# Side-chain edits in a minibinder against a bacterial DNA-binding protein

The target was a bacterial DNA-binding protein.

Target sequence: MDKRKEEANRWLRQAENDLKTAGDMVEKENYNWACFVCQQAAEKALKSVYILRAESSEPVHSLFYLLRGDTKKGLKGIPELQNMTREAQELDKVYIPTRYPNGIPAGIPSEFYTKEDGEKCLRMARKIVGAVKKLF

Starting binder: GFSRFYRAMEGATYEELFAILDELNAAFQRELARRRREAEERGLSSEEAEEEAEEVEEEFRDVMDPILERMYELSQ

In silico complex, binder last:
């Protein structure tokens, strides 16, 4: 228990650090990277809950499925955070293009991402990470 | 793989790390595309092709996370 909670806290701390980095990326007008790092921060935060509860989350990267669960993949979900589903779906849109052949790769030209995109991603990731922190 | 990007971040400034991230992402996308073409030529199933893509992504993340950690440290 103590080692598992320490590991979960380490993952959550990494998520918080990533959020600060994403905020800095927005200030530096690197909106494509800011959005990608926001998704990473939210993913690490949600996975920290799985670690805290001794539940498997690999190899899932989708925030939506991490929240809702998926019985075929053995994902139990996070029932307390179901009100974050829309934010998770929006941040998943940043991640999905990097993995699938018909998607637009994330982190490719910055002109695909605006300041509004970066600020929206940051707000959504902060909401998810903040909600996760309350479960600790 | 992507280990050359891990070494490239040594001594890099915060701003130089953005260039490294861009190059890392481009290399990642090229490797994914290459693996997809090879999977198709070898007649791999959809499941087998996905497993190879997951391997590439895992290698990418193993380099990405240290770069993000370094960027955090430099921004403090």
């Amino acid at each position: 228990m103590d080692k598992r909670k320490e590991e979960a806290n380490r993952w959550l701390r990494q998520a918080e650090n990533d959020l600060k980095t994403a905020g800095d990326m927005v200030e530096k007008e690197n909106y494509n990277w800011a959005c990608f790092v926001c998704q990473q921060a939210a993913e690490k935060a949600l996975k920290s809950v799985y670690i805290l509860r001794a539940e498997s989350s690999e190899p899932v990267h989708s925030l939506f499925y991490l929240l809702r669960g998926d019985t075929k993949k053995g994902l139990k979900g996070i029932p307390e955070l179901q009100n974050m589903t829309r934010e998770a779906q929006e941040l998943d849109k940043v991640y999905i293009p990097t993995r699938y052949p018909n998607g637009i790769p994330a982190g490719i030209p910055s002109e695909f991402y605006t300041k509004e995109d970066g600020e929206k991603c940051l707000r959504m990731a902060r909401k998810i990470v903040g909600a996760v922190k309350k479960l600790f | 793989g992507f280990s050359r990007f891990y070494r490239a971040m040594e001594g890099a400034t915060y701003e130089e790390l953005f260039a490294i991230l861009d190059e890392l992402n481009a290399a990642f996308q090229r490797e994914l595309a290459r693996r997809r073409r090879e999977a198709e030529e070898r007649g791999l199933s959809s499941e087998e092709a996905e497993e190879e893509a997951e391997e590439v992504e895992e290698e990418f993340r193993d380099v990405m996370d240290p770069i993000l950690e370094r960027m955090y440290e430099l921004s403090q």

All structures and outcomes below are computed predictions, and none was checked by experiment.

## Helix 2 and the end of helix 3

The first variant, binder Phe18→Ser + Gln29→Tyr + Arg36→Met, was predicted to bind far more weakly than the starting design. Phe18 had lain against target Met25, Asn30 and Trp33, Gln29 had grazed target Thr98 and Pro105, and Arg36 had met target Pro101. The variant could not be placed reliably on the target, and no single edit could be blamed.

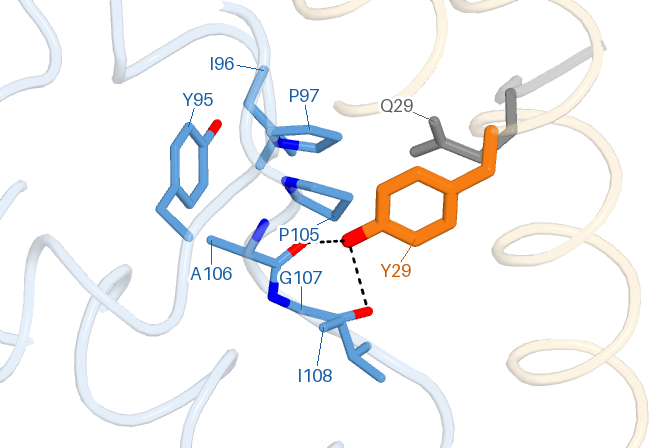
Gln29→Tyr near target Pro105, Ala106 and Gly107, with the old side chain gray, the new one orange and target residues blue. In every panel, a dashed line is a polar contact in that particular model; some don't hold up in repeat predictions, and the text doesn't count them.

For this binder, Tyr72→Pro hindered predicted binding. The helix 3 tyrosine had hydrogen-bonded to target Asn17 and rested against it and Lys20. Proline only brushed target Asn17 and Thr21, and binder Leu68 lost target Val37. Removing the ring and straining the helix may both have contributed.

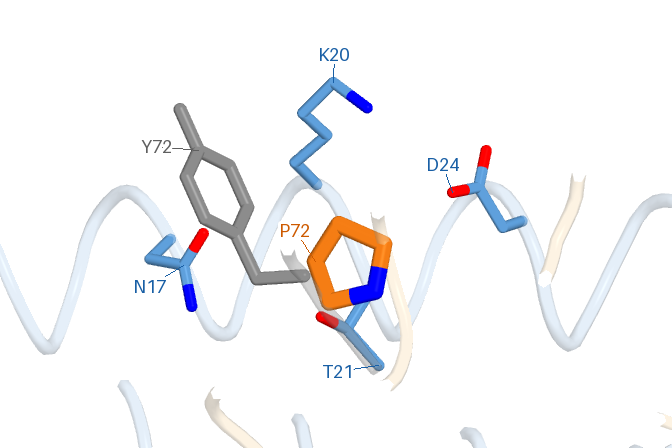
Tyr72→Pro beside target Asn17, Lys20 and Thr21.

The Arg7→Asp + Tyr14→Phe + Asn25→Gln + Glu57→Asp change seemed to help predicted binding, and this variant became the current lead. The longer Gln25 kept target Trp33 while reaching Gly107 and hydrogen-bonding to the Thr98 backbone. Asp57 retained the salt bridge to target Arg99 and switched its hydrogen bond from target Tyr95 to His61. Phe14 still lay against target Lys28, and position 7 remained outside the interface. The new contacts were plausible contributors, but none was isolated.

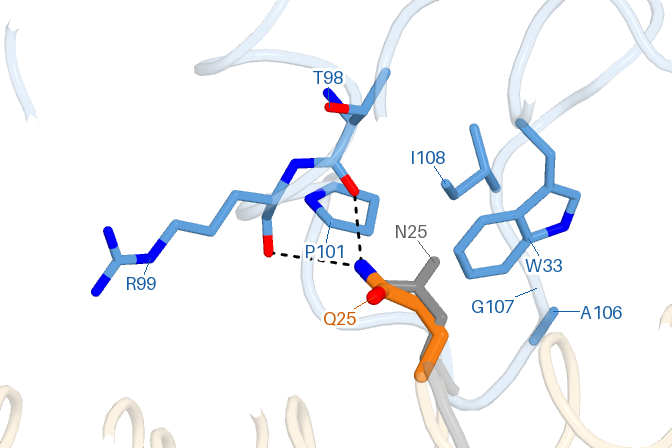
Asn25→Gln with target Trp33, Thr98 and Gly107.

## The polar patch at target Glu43 and its flanks

The Asp22→Arg + Arg36→Lys + Arg61→Met variant was expected to bind more weakly than the current lead. Binder Arg61, on helix 3, had formed a salt bridge with target Glu43 and hydrogen bonds with Gln40, His61 and Tyr95. Uncharged methionine merely leaned on target Gln40. Arg22 touched target Trp33 without the former hydrogen bond, and Lys36 had no stable partner. The lost polar network was a likely cause.

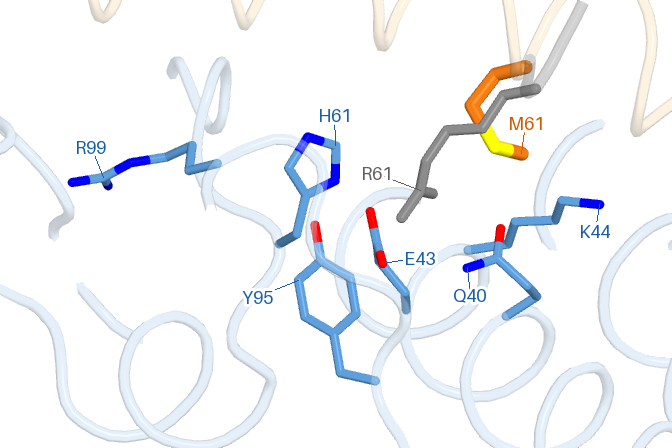
Arg61→Met among target Gln40, Glu43, His61 and Tyr95.

In the model, Phe28→Ile + Leu68→Glu + Tyr72→Phe greatly hindered binding. The binder adopted a different pose, in which position 28 lost target Arg99, Glu68 met target Ile96 instead of Val37, and Phe72 lay against target Pro97 and Gly103 to Pro105, away from Asn17 and Lys20. A charge facing nonpolar Val37 may have disfavored the original arrangement.

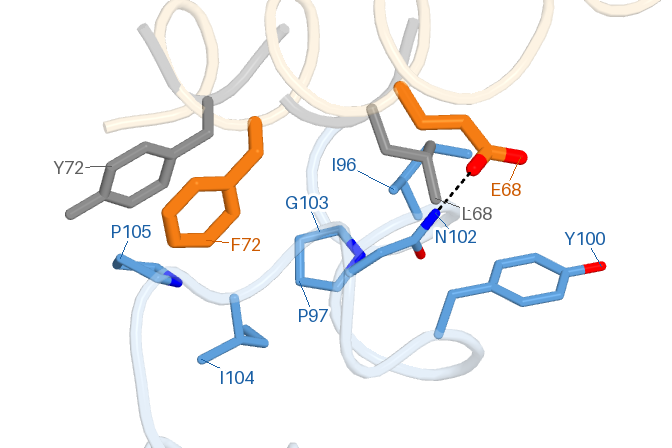
Tyr72→Phe and Leu68→Glu near target Ile96, Pro97 and Ile104, with the old binder laid onto the new pose.

The Phe14→Pro + Arg30→Gln + Arg36→Gly + Arg61→Glu change appeared to hurt modelled binding. Glu61 kept a hydrogen bond to target His61 but placed a negative charge beside target Glu43. Pro14 lost target Lys28, as did the neighboring binder Glu15. Gln30 and Gly36 made no lasting contact, although glycine, like proline, could have destabilized helix 2.

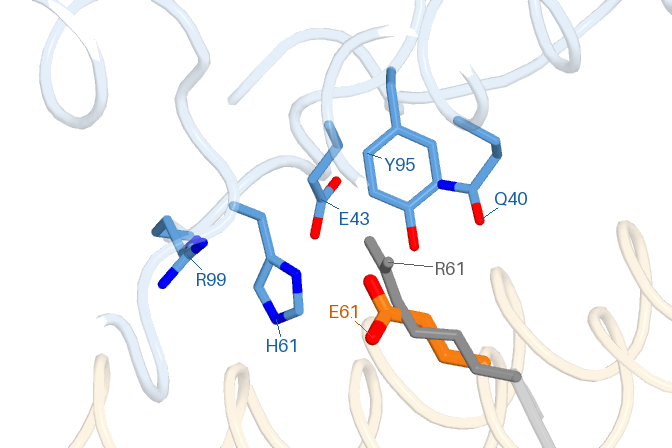
Arg61→Glu facing target Glu43, Gln40 and His61.

The next variant, Phe14→Tyr + Gln29→Thr + Arg61→Glu, was also predicted to bind more weakly than the current lead. Tyr14 added a hydrogen bond to target Asp24 and Thr29 settled against target Pro105, but Glu61 again faced target Glu43 with a like charge, and the binder's Glu15 lost target Lys28. Every replacement of Arg61 had accompanied a decline, suggesting that this patch favored a positive hydrogen-bond donor.

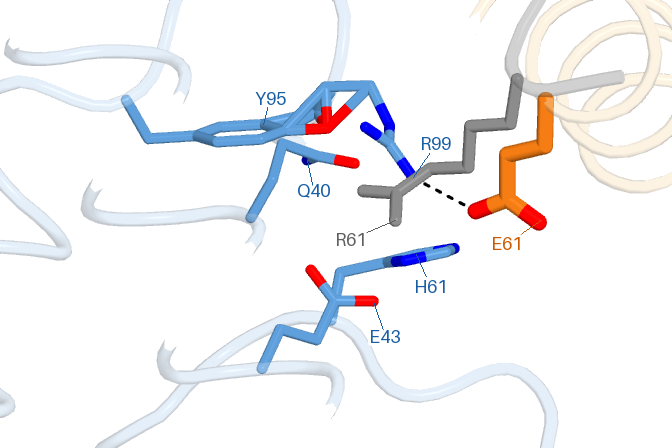
Arg61→Glu with target Glu43, Tyr95 and Arg99.

## Helix 2 against target Lys28 and Trp33

For this binder, Glu15→Asp + Asp22→Asn was roughly neutral for predicted binding and was not retained. The shorter Asp15 preserved the salt bridge to target Lys28, and Asn22 preserved the hydrogen bond to target Trp33, which evidently needed no charge. Binder Met64 exchanged its contact with target Trp33 for one with Gln40.

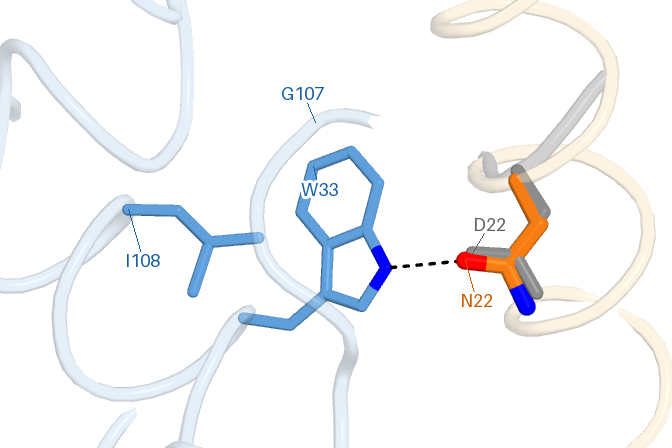
Asp22→Asn beside target Trp33.

The Phe18→Val edit seemed to do little to computed binding and was also set aside. The ring had covered target Met25, Lys28, Asn30 and Trp33, whereas valine reached only Asn30. Binder Met71 gained target Thr21. Despite its broad contact, the aromatic ring appeared dispensable.

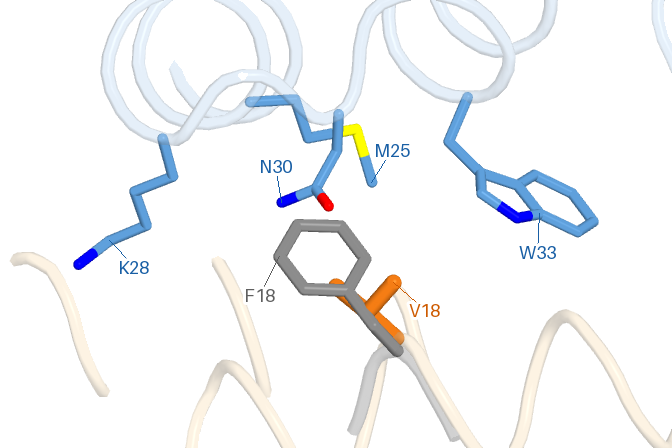
Phe18→Val near target Met25, Lys28, Asn30 and Trp33.

The Leu21→Val variant was predicted to bind far more weakly than the current lead. Leucine had rested against target Trp33, and with valine no dependable binding arrangement emerged. Shorter, β-branched and less suited to helices, valine may have failed to reach the indole ring or to support helix 2.

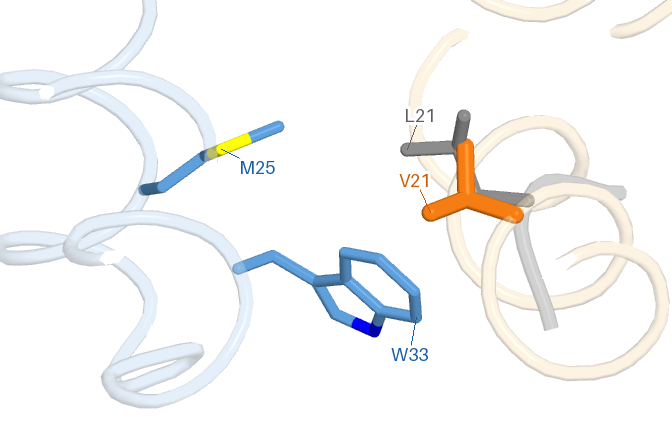
Leu21→Val beside target Trp33 and Met25.

Glu15→Asp + Phe18→Val + Arg36→Ala helped predicted binding, and all three edits entered the current lead. Asp15 still paired with target Lys28, Val18 touched only target Asn30, and Ala36 gave up a faint contact with target Tyr100. Binder Phe14 gained target Met25 and binder Met71 gained target Thr21, perhaps as the surfaces settled closer. The first two edits had appeared in neutral variants, but Arg36→Ala was never tried alone, so the source of the gain remained uncertain.

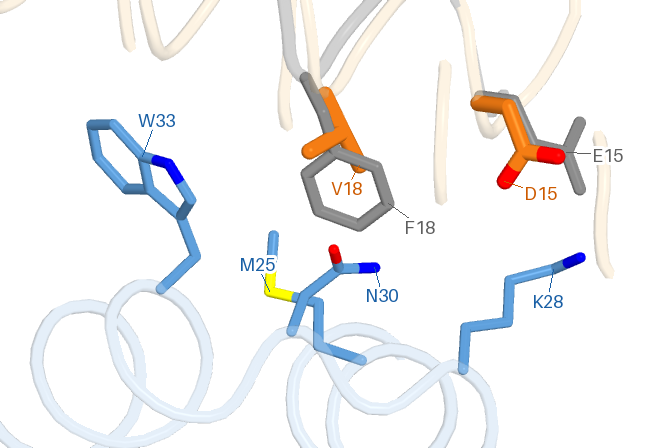
Phe18→Val and Glu15→Asp with target Met25, Lys28 and Asn30.

## Along the paired faces of helices 2 and 3

The Met64→Val edit appeared to help modelled binding and was carried forward. On helix 3, methionine had contacted target Trp33 and Phe36, while valine only skimmed Phe36. Elsewhere, binder Gln29 settled against target Pro105, binder Arg61 was no longer close to the like-charged target Arg99, and binder Glu54 lost its hydrogen bond to target His61. The local contacts did not explain the gain, although a smaller side chain may have eased the overall fit.

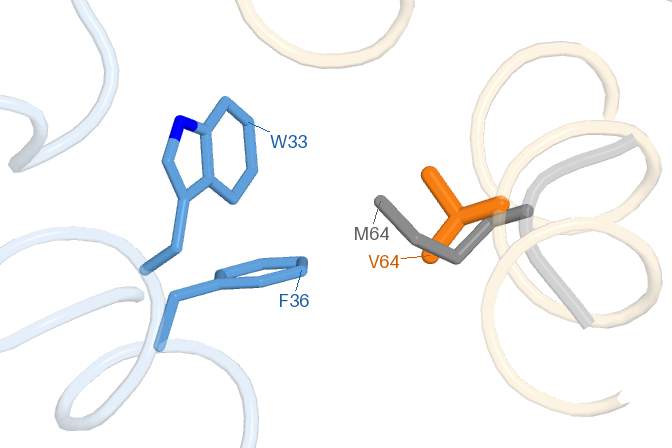
Met64→Val beside target Trp33 and Phe36.

The Arg35→Lys + Glu58→Asp variant was expected to bind about as strongly as the current lead, which stayed unchanged. Both edits conserved charge at positions with no persistent target contact. Asp58 came just within reach of target His61, and binder Gln29 lost target Pro105.

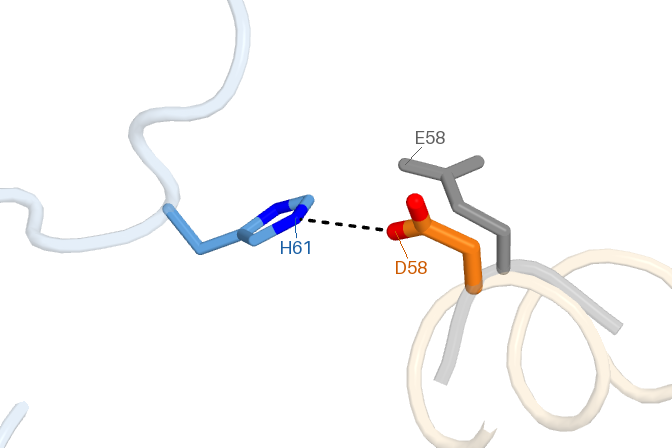
Glu58→Asp near target His61.

For this binder, Asp22→Asn + Pro66→Ser improved predicted binding and gave the new current lead. Asn22 kept the hydrogen bond to target Trp33, and binder Glu54 regained its bond to target His61. Neither residue at position 66 engaged the target. Removing a proline may have relaxed helix 3, but the two edits were not separated.

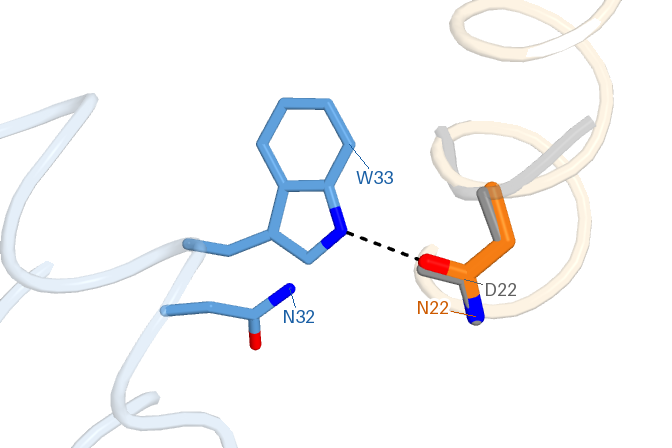
Asp22→Asn near target Asn32 and Trp33.

The Met71→Ser edit seemed to hurt computed binding. Methionine had spanned target Thr21 and Met25, whereas serine scarcely reached Thr21, and the bond from binder Glu54 to target His61 disappeared. A small polar side chain probably left this largely nonpolar surface uncovered.

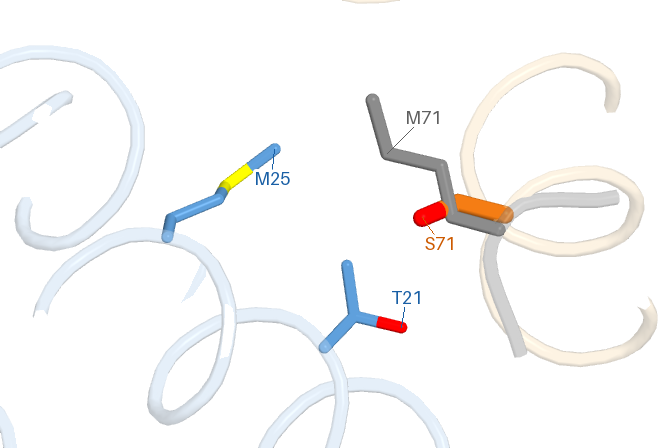
Met71→Ser opposite target Thr21 and Met25.

The Gln29→Phe + Tyr72→Pro variant was predicted to bind far more weakly than the current lead. Phe29 kept the contact with target Pro105. Pro72 still touched target Asn17 but traded the ring's contact with target Lys20 for a backbone hydrogen bond. Binder Ser75 gained a hydrogen bond to target Asp24, while binder Glu54 lost its bond to target His61. Proline had already been unfavorable at position 72 alone, though Phe29 may have added to the loss.

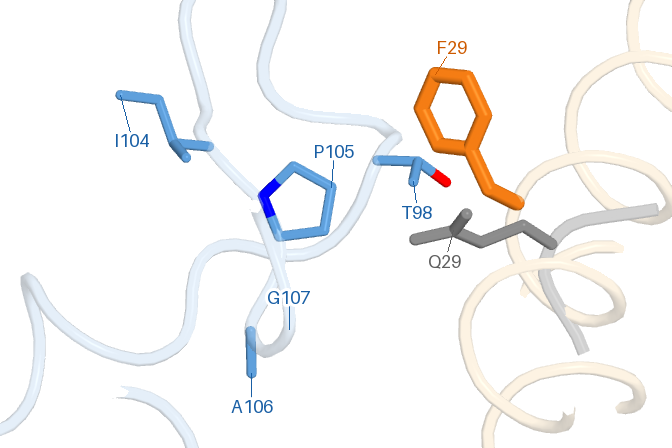
Gln29→Phe near target Ile104, Pro105 and Ala106.

## The complete interface

The best design overall carried Arg7→Asp + Tyr14→Phe + Glu15→Asp + Phe18→Val + Asp22→Asn + Asn25→Gln + Arg36→Ala + Glu57→Asp + Met64→Val + Pro66→Ser. It was predicted to bind far better than the starting design, with a confidently modelled interface.

Final binder: GFSRFYDAMEGATFDELVAILNELQAAFQRELARRAREAEERGLSSEEAEEEAEEVDEEFRDVVDSILERMYELSQ

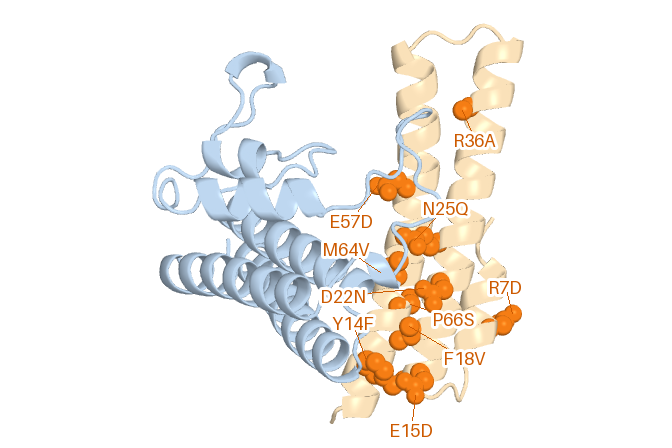
The final complex, with the target pale blue, the binder pale orange and side chains that differ from the start as orange spheres.

The predictions favored a binder that surrounded target Trp33 with leucine at position 21, a hydrogen-bond acceptor at 22 and glutamine at 25. They also favored a long nonpolar side chain at 71 over target Thr21 and Met25, and tyrosine at 72 against target Asn17 and Lys20. Binder Phe14, Phe60 and Leu68 covered target Met25, Phe36 and Val37, respectively, while valine sufficed at 18 and was preferred to methionine at 64.

In the polar regions, the models favored arginine at binder position 61, facing target Glu43, Gln40 and Tyr95. Acidic side chains at 15, 54 and 65 complemented target Lys28, Arg99 and Lys44, respectively, although the latter two positions were never varied. The clearest edits to avoid were valine at 21, serine at 71 and proline at 72. Methionine or glutamate at 61 and glutamate at 68 also looked unfavorable, on evidence from combined edits only.